The target was gamma-glutamylcyclotransferase from Acidisoma.

Target sequence: MLIFLYGSLRDPVLLGQIAGDPRLGRSLRPARLSGYARVHIGGWSARYASVVRQPGSLVEGFVARLTAPAKPRLIAYEGSSYEMHRVRALIDGQHRMVGIWMARAVTRRVWSDPTDLKRIRMERSSTRHA

Starting nanobody, numbered sequentially along the chain: EVQLVESGGGLVQPGGSLRLSCAASGFTFSDHIMSWVRQAPGKGLEWVATIYLTSRIRDYVDSVKGRFTISRDNAKKSLYLQMNSLRAEDTAVYYCAKHPEGNPPSKIDYRGQGTLVTVSS

This is the structural model for those sequences.
Amino acid sequence: MLIFLYGSLRDPVLLGQIAGDPRLGRSLRPARLSGYARVHIGGWSARYASVVRQPGSLVEGFVARLTAPAKPRLIAYEGSSYEMHRVRALIDGQHRMVGIWMARAVTRRVWSDPTDLKRIRMERSSTRHA
Amino acid sequence: EVQLVESGGGLVQPGGSLRLSCAASGFTFSDHIMSWVRQAPGKGLEWVATIYLTSRIRDYVDSVKGRFTISRDNAKKSLYLQMNSLRAEDTAVYYCAKHPEGNPPSKIDYRGQGTLVTVSS
Repeated sequence: MLIFLYGSLRDPVLLGQIAGDPRLGRSLRPARLSGYARVHIGGWSARYASVVRQPGSLVEGFVARLTAPAKPRLIAYEGSSYEMHRVRALIDGQHRMVGIWMARAVTRRVWSDPTDLKRIRMERSSTRHA
Repeated sequence: EVQLVESGGGLVQPGGSLRLSCAASGFTFSDHIMSWVRQAPGKGLEWVATIYLTSRIRDYVDSVKGRFTISRDNAKKSLYLQMNSLRAEDTAVYYCAKHPEGNPPSKIDYRGQGTLVTVSS
């Protein structure tokens, strides 16, 4: 399954470390997600990324092939604050269905006004990597 | 002991530039995501920028995009913030901040004592 990465896992070294496979980091390919905006959630000391629906917006990111050995490691890294969704991403001029982790707190709303996104602040789970 | 020591702050006029440095010790610098945070007089802390492990992935708060550049030198265990086109609202104490190894960039576990930047005529 292809996954779309828009946060910390865009870093090929970090992705390789978390997945337990450096080749996964080297396999990243550019991709775009139309109709979404990247947002940051949390305060100054605990910020994490998500995407929200926003017509007319675009998120640039990367895709990687989620392998069976990497899957449980990436699920553990994202933690309980994120859930997997399926979206259509543009890869090399073609639309493909991809998996994406979105923060649970923001996936239940449609955000149509860009100024509303500046003020997103959420309590997040404290248990991701103790 | 983790130590983060900021330097390069000072008084500068609007439109001017400064380069902040942070010397890191007590941890494997290259294994950690690093950030700058700031605190304006009488206000709470604000995240400014984050740099990831390969230095190719960097994130900024909207108010500094195009003016500030975060960078790192892993051999020198140093983090930098180049600040251009400075504005009065950039006046703050700037802190170098460390993320835990392997954690998402959403969490900071240490910061330094800070360096003061004053932007005034």

All structures and binding outcomes described here were computed, not measured.

## Step 1: T54→S

In the binder's CDR2 loop, T54 hydrogen-bonded to target D11 through its backbone and side chain, and rested against D11, P12 and V13. The T54→S variant outperformed the starting design in silico and became the current lead. In a shifted pose, serine kept the hydrogen bonds and the P12 contact. Shedding a methyl group may have let the hydroxyl settle more comfortably.

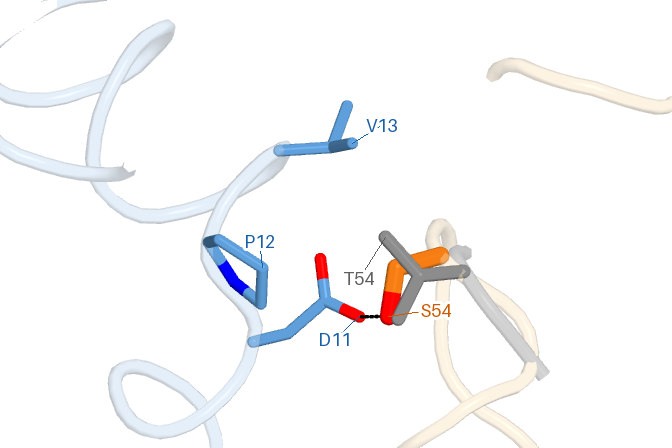
T54→S beside target D11, P12 and V13, with the old side chain gray, the new one orange and target residues blue. Each close-up shows one of several predicted models, with close polar atoms joined by dashes; a bond that most other predictions lack is treated as absent in the text.

## Step 2: I57→Q

Also in CDR2, I57 lay against target R10 and D11. With I57→Q, the design underperformed the current lead by a wide margin, and no reliable pose was predicted. A longer, flexible, polar side chain probably could not replace the compact packing of isoleucine.

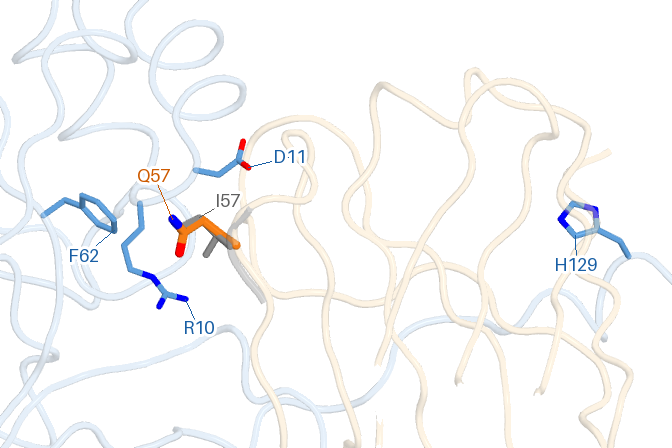
I57→Q near target R10, D11, F62 and H129.

## Step 3: D59→A

Binder D59, in CDR2, formed salt bridges with target R10 and R38 and a hydrogen bond to H129. D59→A underperformed severely in silico. The variant could not be placed with confidence, plausibly because alanine offered the arginines no complementary charge.

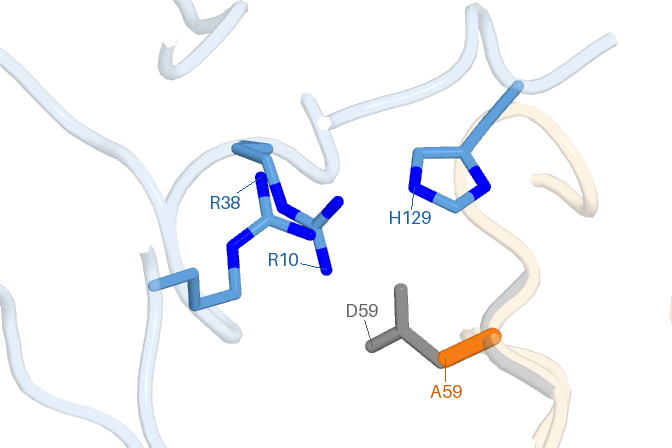
D59→A laid onto the earlier pose, with target R10, R38 and H129.

## Step 4: Y52→L + S106→Y

Y52 in CDR2 touched target S8 and D11, while S106 in CDR3 shared a backbone hydrogen bond with target R47 and lay against R47 and Y48. Together, Y52→L + S106→Y underperformed the current lead. The pose moved, but the new residues kept the same partners, so the contacts did not explain the decline, and neither edit could be blamed alone.

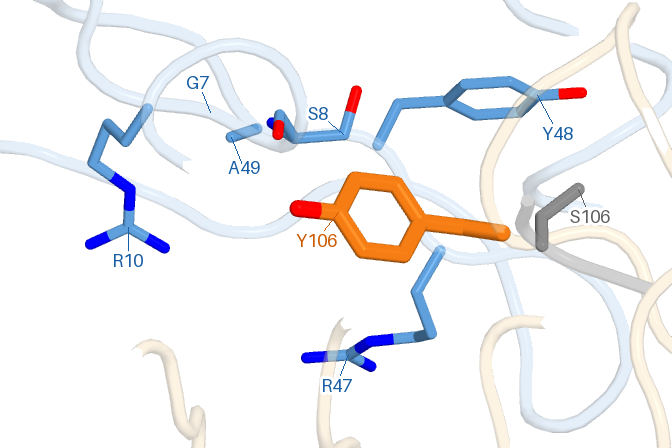
S106→Y with target residues including S8, R47 and Y48.

## Step 5: L53→V

The CDR2 residue L53 met V13 and L14 on a target helix, and its backbone hydrogen-bonded to target D11. L53→V greatly underperformed in silico. Valine preserved the hydrogen bond and the V13 contact but lost L14, suggesting that this hydrophobic patch needed the longer reach of leucine.

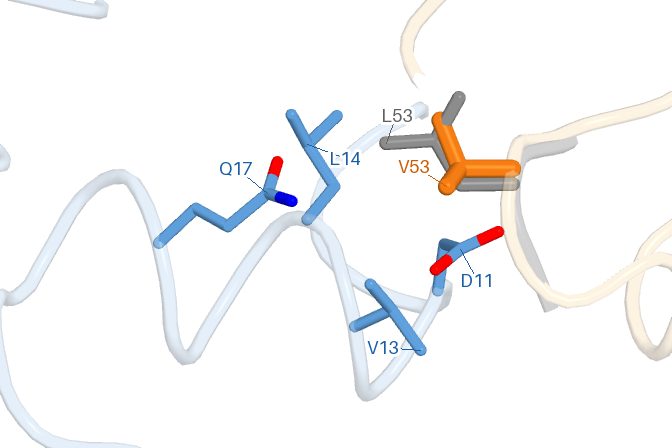
L53→V beside target D11, V13, L14 and Q17.

## Step 6: R58→K

R58 in CDR2 made a backbone hydrogen bond to target H129. The design carrying R58→K outperformed the current lead and replaced it. Lysine had no persistent target contact, and binder V37 lost its contact with target W44. The edit conserved the positive charge, but nothing in the contacts accounted for the gain.

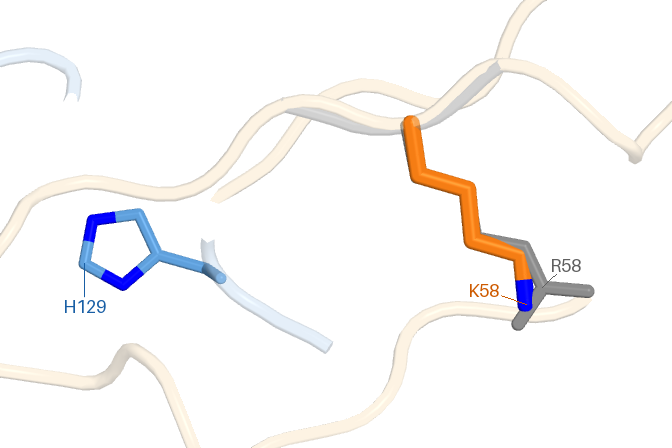
R58→K near target H129.

## Step 7: I108→F

In CDR3, I108 nestled against the target loop residues W44 and S45 and paired its backbone with that of S45. After I108→F, the design underperformed heavily in silico. Phenylalanine still touched these residues, but the pose shifted and the backbone hydrogen bond disappeared. The bulky ring may have held the main chains apart.

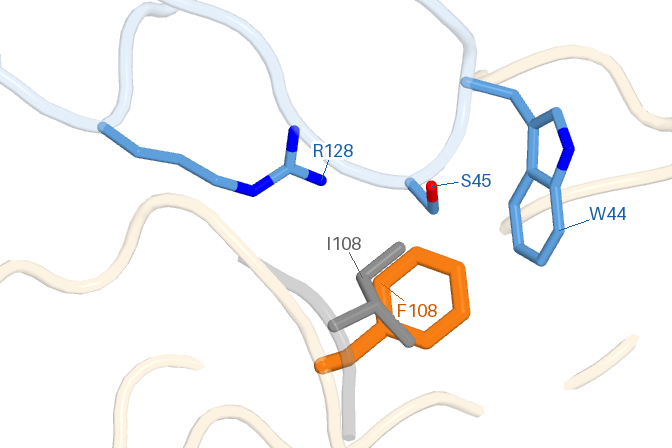
I108→F with target W44, S45 and R128.

## Step 8: S106→F

Binder S106 now hydrogen-bonded to the backbone of target R47 through its own backbone and its hydroxyl, and touched R47 and Y48. S106→F performed about level with the current lead and was not retained. In an altered pose, phenylalanine kept only the bond between the backbones, which suggested that this bond mattered more than the hydroxyl did.

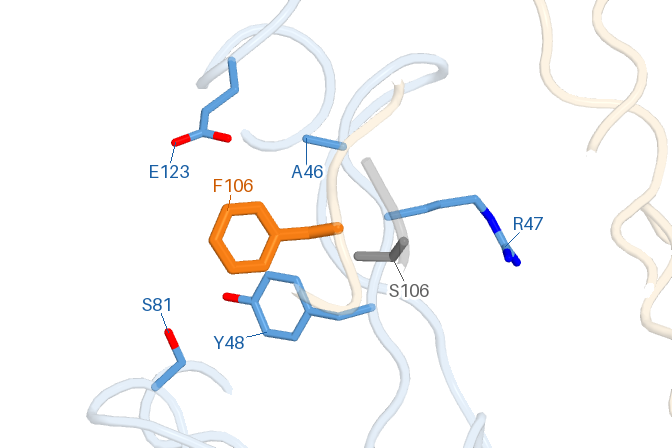
S106→F among target residues including A46, R47 and Y48.

## Step 9: I57→K + P105→L

Binder I57 contacted target R10, D11 and F62, and P105 in CDR3 leaned on Y77 in a target helix. The combination I57→K + P105→L underperformed sharply in silico and yielded no dependable pose. Lysine may have been too long, as glutamine seemed to be, or repelled by target R10. Its effect could not be separated from that of replacing the proline.

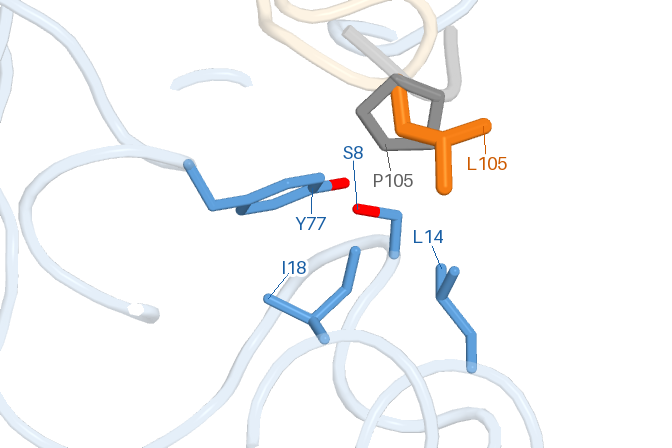
P105→L near target S8, L14, I18 and Y77.

## Step 10: I57→T + P105→F

The same binder residues were edited again, I57 beside target R10, D11 and F62, and P105 beside target Y77. I57→T + P105→F outperformed the current lead in silico, and both edits were carried forward.

Threonine stayed against R10 and D11 and added a hydrogen bond to D11, whereas F105 found no lasting partner. Elsewhere, the backbone of binder K58 gained a hydrogen bond to target R10, and that of binder L53 lost its bond to D11. Threonine branches at the beta carbon like isoleucine but carries a hydroxyl, which may have suited this polar patch, although neither edit was tested alone.

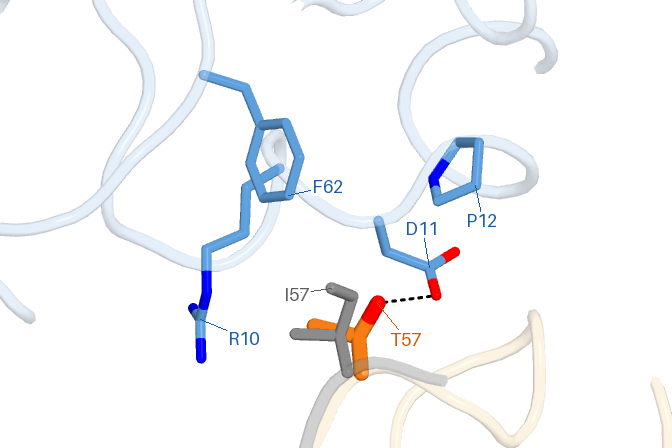
I57→T beside target R10, D11, P12 and F62.

## Step 11: P104→K

P104 in CDR3 only grazed target Y77. The P104→K variant roughly matched the current lead in silico, so proline stayed. With the pose shifted, lysine contacted target Y77, E78 and Y82 and formed a salt bridge with E78. The cost of ordering and desolvating a flexible, charged side chain may have cancelled the benefit.

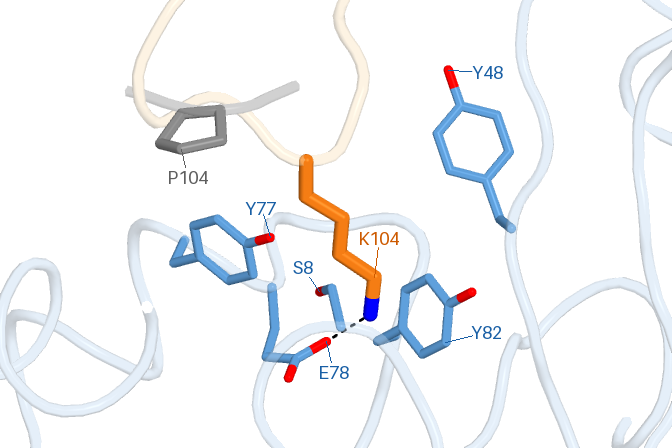
P104→K with target residues including Y77, E78 and Y82, the old binder laid onto the new pose.

## Step 12: S54→D

Binder S54 hydrogen-bonded to target D11 through backbone and hydroxyl, and sat against P12 and V13. S54→D underperformed the current lead by a large margin. Aspartate kept the backbone bond but put a negative charge next to D11, a likely source of repulsion. As the pose moved, binder L53 regained its bond to D11, while binder T57 and K58 lost theirs to D11 and R10, respectively.

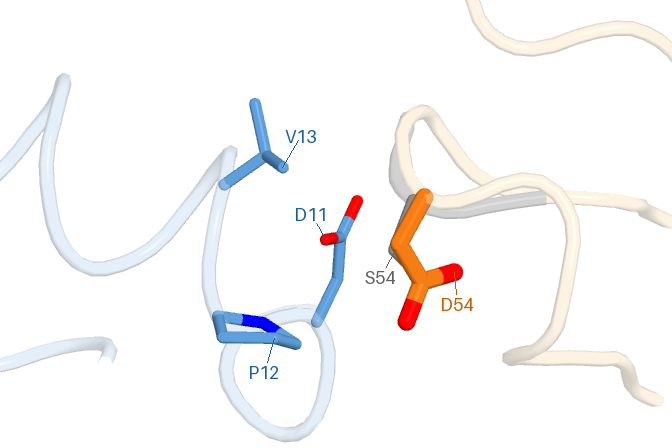
S54→D next to target D11, P12 and V13.

## Step 13: S106→G

The backbone and hydroxyl of binder S106 were still bonded to the main chain of target R47. With S106→G, the design underperformed in silico. The pose changed, and glycine merely brushed target S45, A46 and R47, without those hydrogen bonds. Since phenylalanine had been tolerated, added backbone flexibility was a likelier cause than the missing hydroxyl.

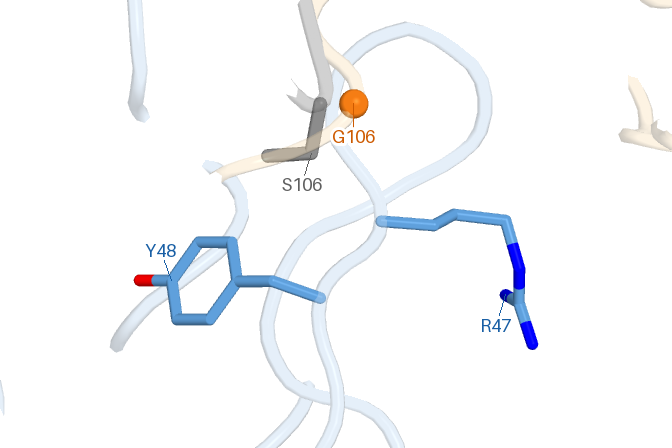
S106→G beside target R47 and Y48.

## Step 14: Y52→N

Binder Y52 rested on target S8 and D11. The Y52→N variant underperformed drastically in silico, and its placement on the target was uncertain. Leucine had preserved those contacts in step 4, so the small, polar asparagine probably lacked the packing surface needed here.

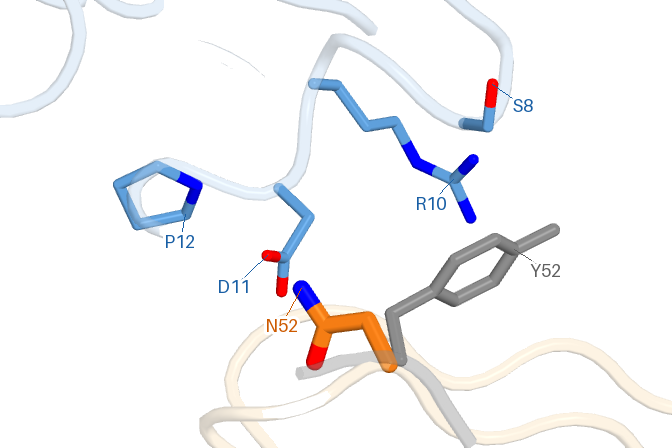
Y52→N laid onto the earlier pose, with target S8, R10, D11 and P12.

## Step 15: D59→S

Binder D59 paired with target R10 and R38, while lying near the like-charged E123. D59→S strongly underperformed the current lead. Serine hydrogen-bonded to R10 in a shifted pose, but the salt bridges were gone. Taken with the alanine result, this pointed to negative charge as the important feature.

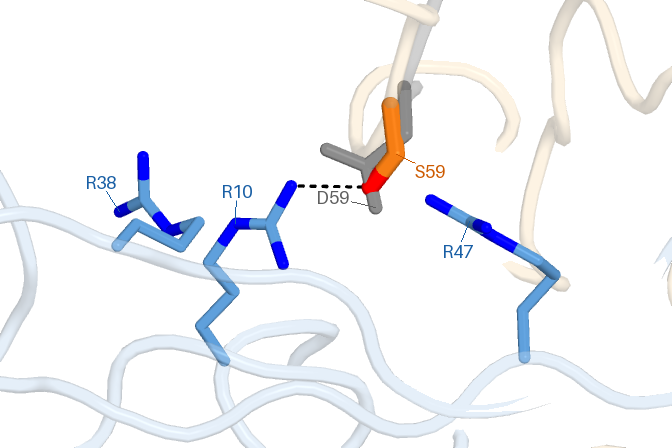
D59→S with target R10, R38 and R47.

## Step 16: T57→I + S106→T

Binder T57 touched target R10 and D11 and hydrogen-bonded to D11, while binder S106 bonded to the backbone of target R47. In silico, T57→I + S106→T underperformed, leaving the current lead in place.

The pose shifted, isoleucine kept the packing without the hydrogen bond, and T106 only skimmed target residues S45 to Y48. Binder L53 recovered its bond to D11, but binder K58 lost its bond to R10 and D59 its salt bridge with target R38. Either edit could have contributed to these losses.

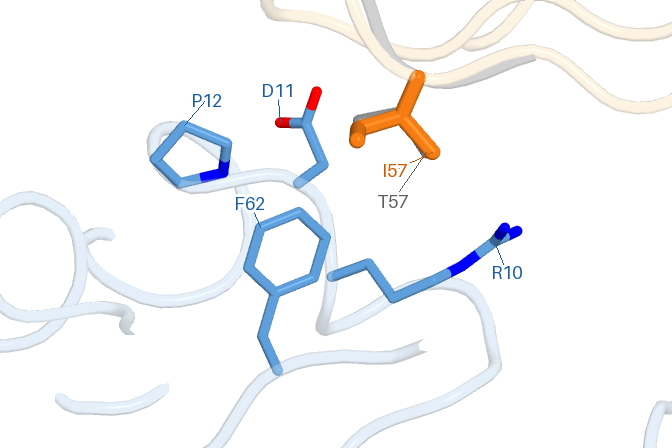
T57→I near target R10, D11, P12 and F62, the old binder laid onto the new pose.

## The final design and what the target favored

The best design of the series came from step 10 and carried T54→S + I57→T + R58→K + P105→F. It far outperformed the starting design in silico, with a confidently predicted interface.

Final sequence: EVQLVESGGGLVQPGGSLRLSCAASGFTFSDHIMSWVRQAPGKGLEWVATIYLSSRTKDYVDSVKGRFTISRDNAKKSLYLQMNSLRAEDTAVYYCAKHPEGNPFSKIDYRGQGTLVTVSS

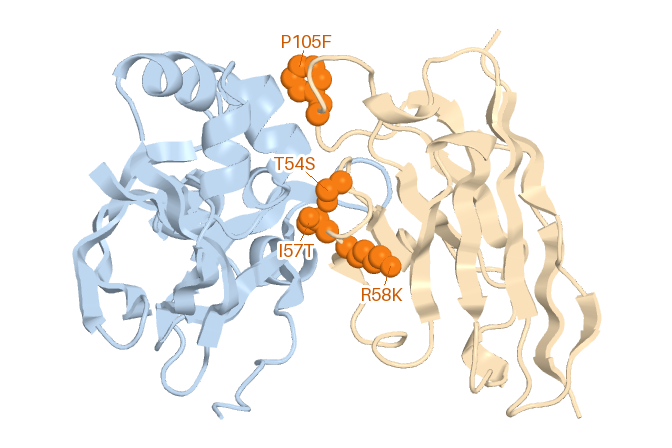
The whole final complex, with the target pale blue, the binder pale orange and side chains that differ from the start as orange spheres.

The predictions favored a CDR2 fitted closely to the target stretch from S8 to L14. That meant a large side chain such as tyrosine at binder position 52, leucine at 53 to span target V13 and L14, and a small hydrogen-bond donor at 54 facing D11. Position 57 suited a compact, beta-branched residue, probably best threonine, and 59 called for a negative charge to meet target R10 and R38. Lysine was preferred to arginine at 58, for unclear reasons.

In CDR3, the predictions favored backbone pairing with target R47 and S45, supported by serine or phenylalanine at 106 and isoleucine at 108. Position 104 accepted lysine without gain, and the contribution of F105 remained unresolved. In the final model, the unedited framework residues V37 and L45 covered target W44, and binder W47 lay against target R47.

The edits to avoid, by these predictions, were those that shortened 53, put asparagine at 52, an acid at 54 or a long polar chain at 57, neutralized 59, loosened 106 with glycine, or enlarged 108 to phenylalanine.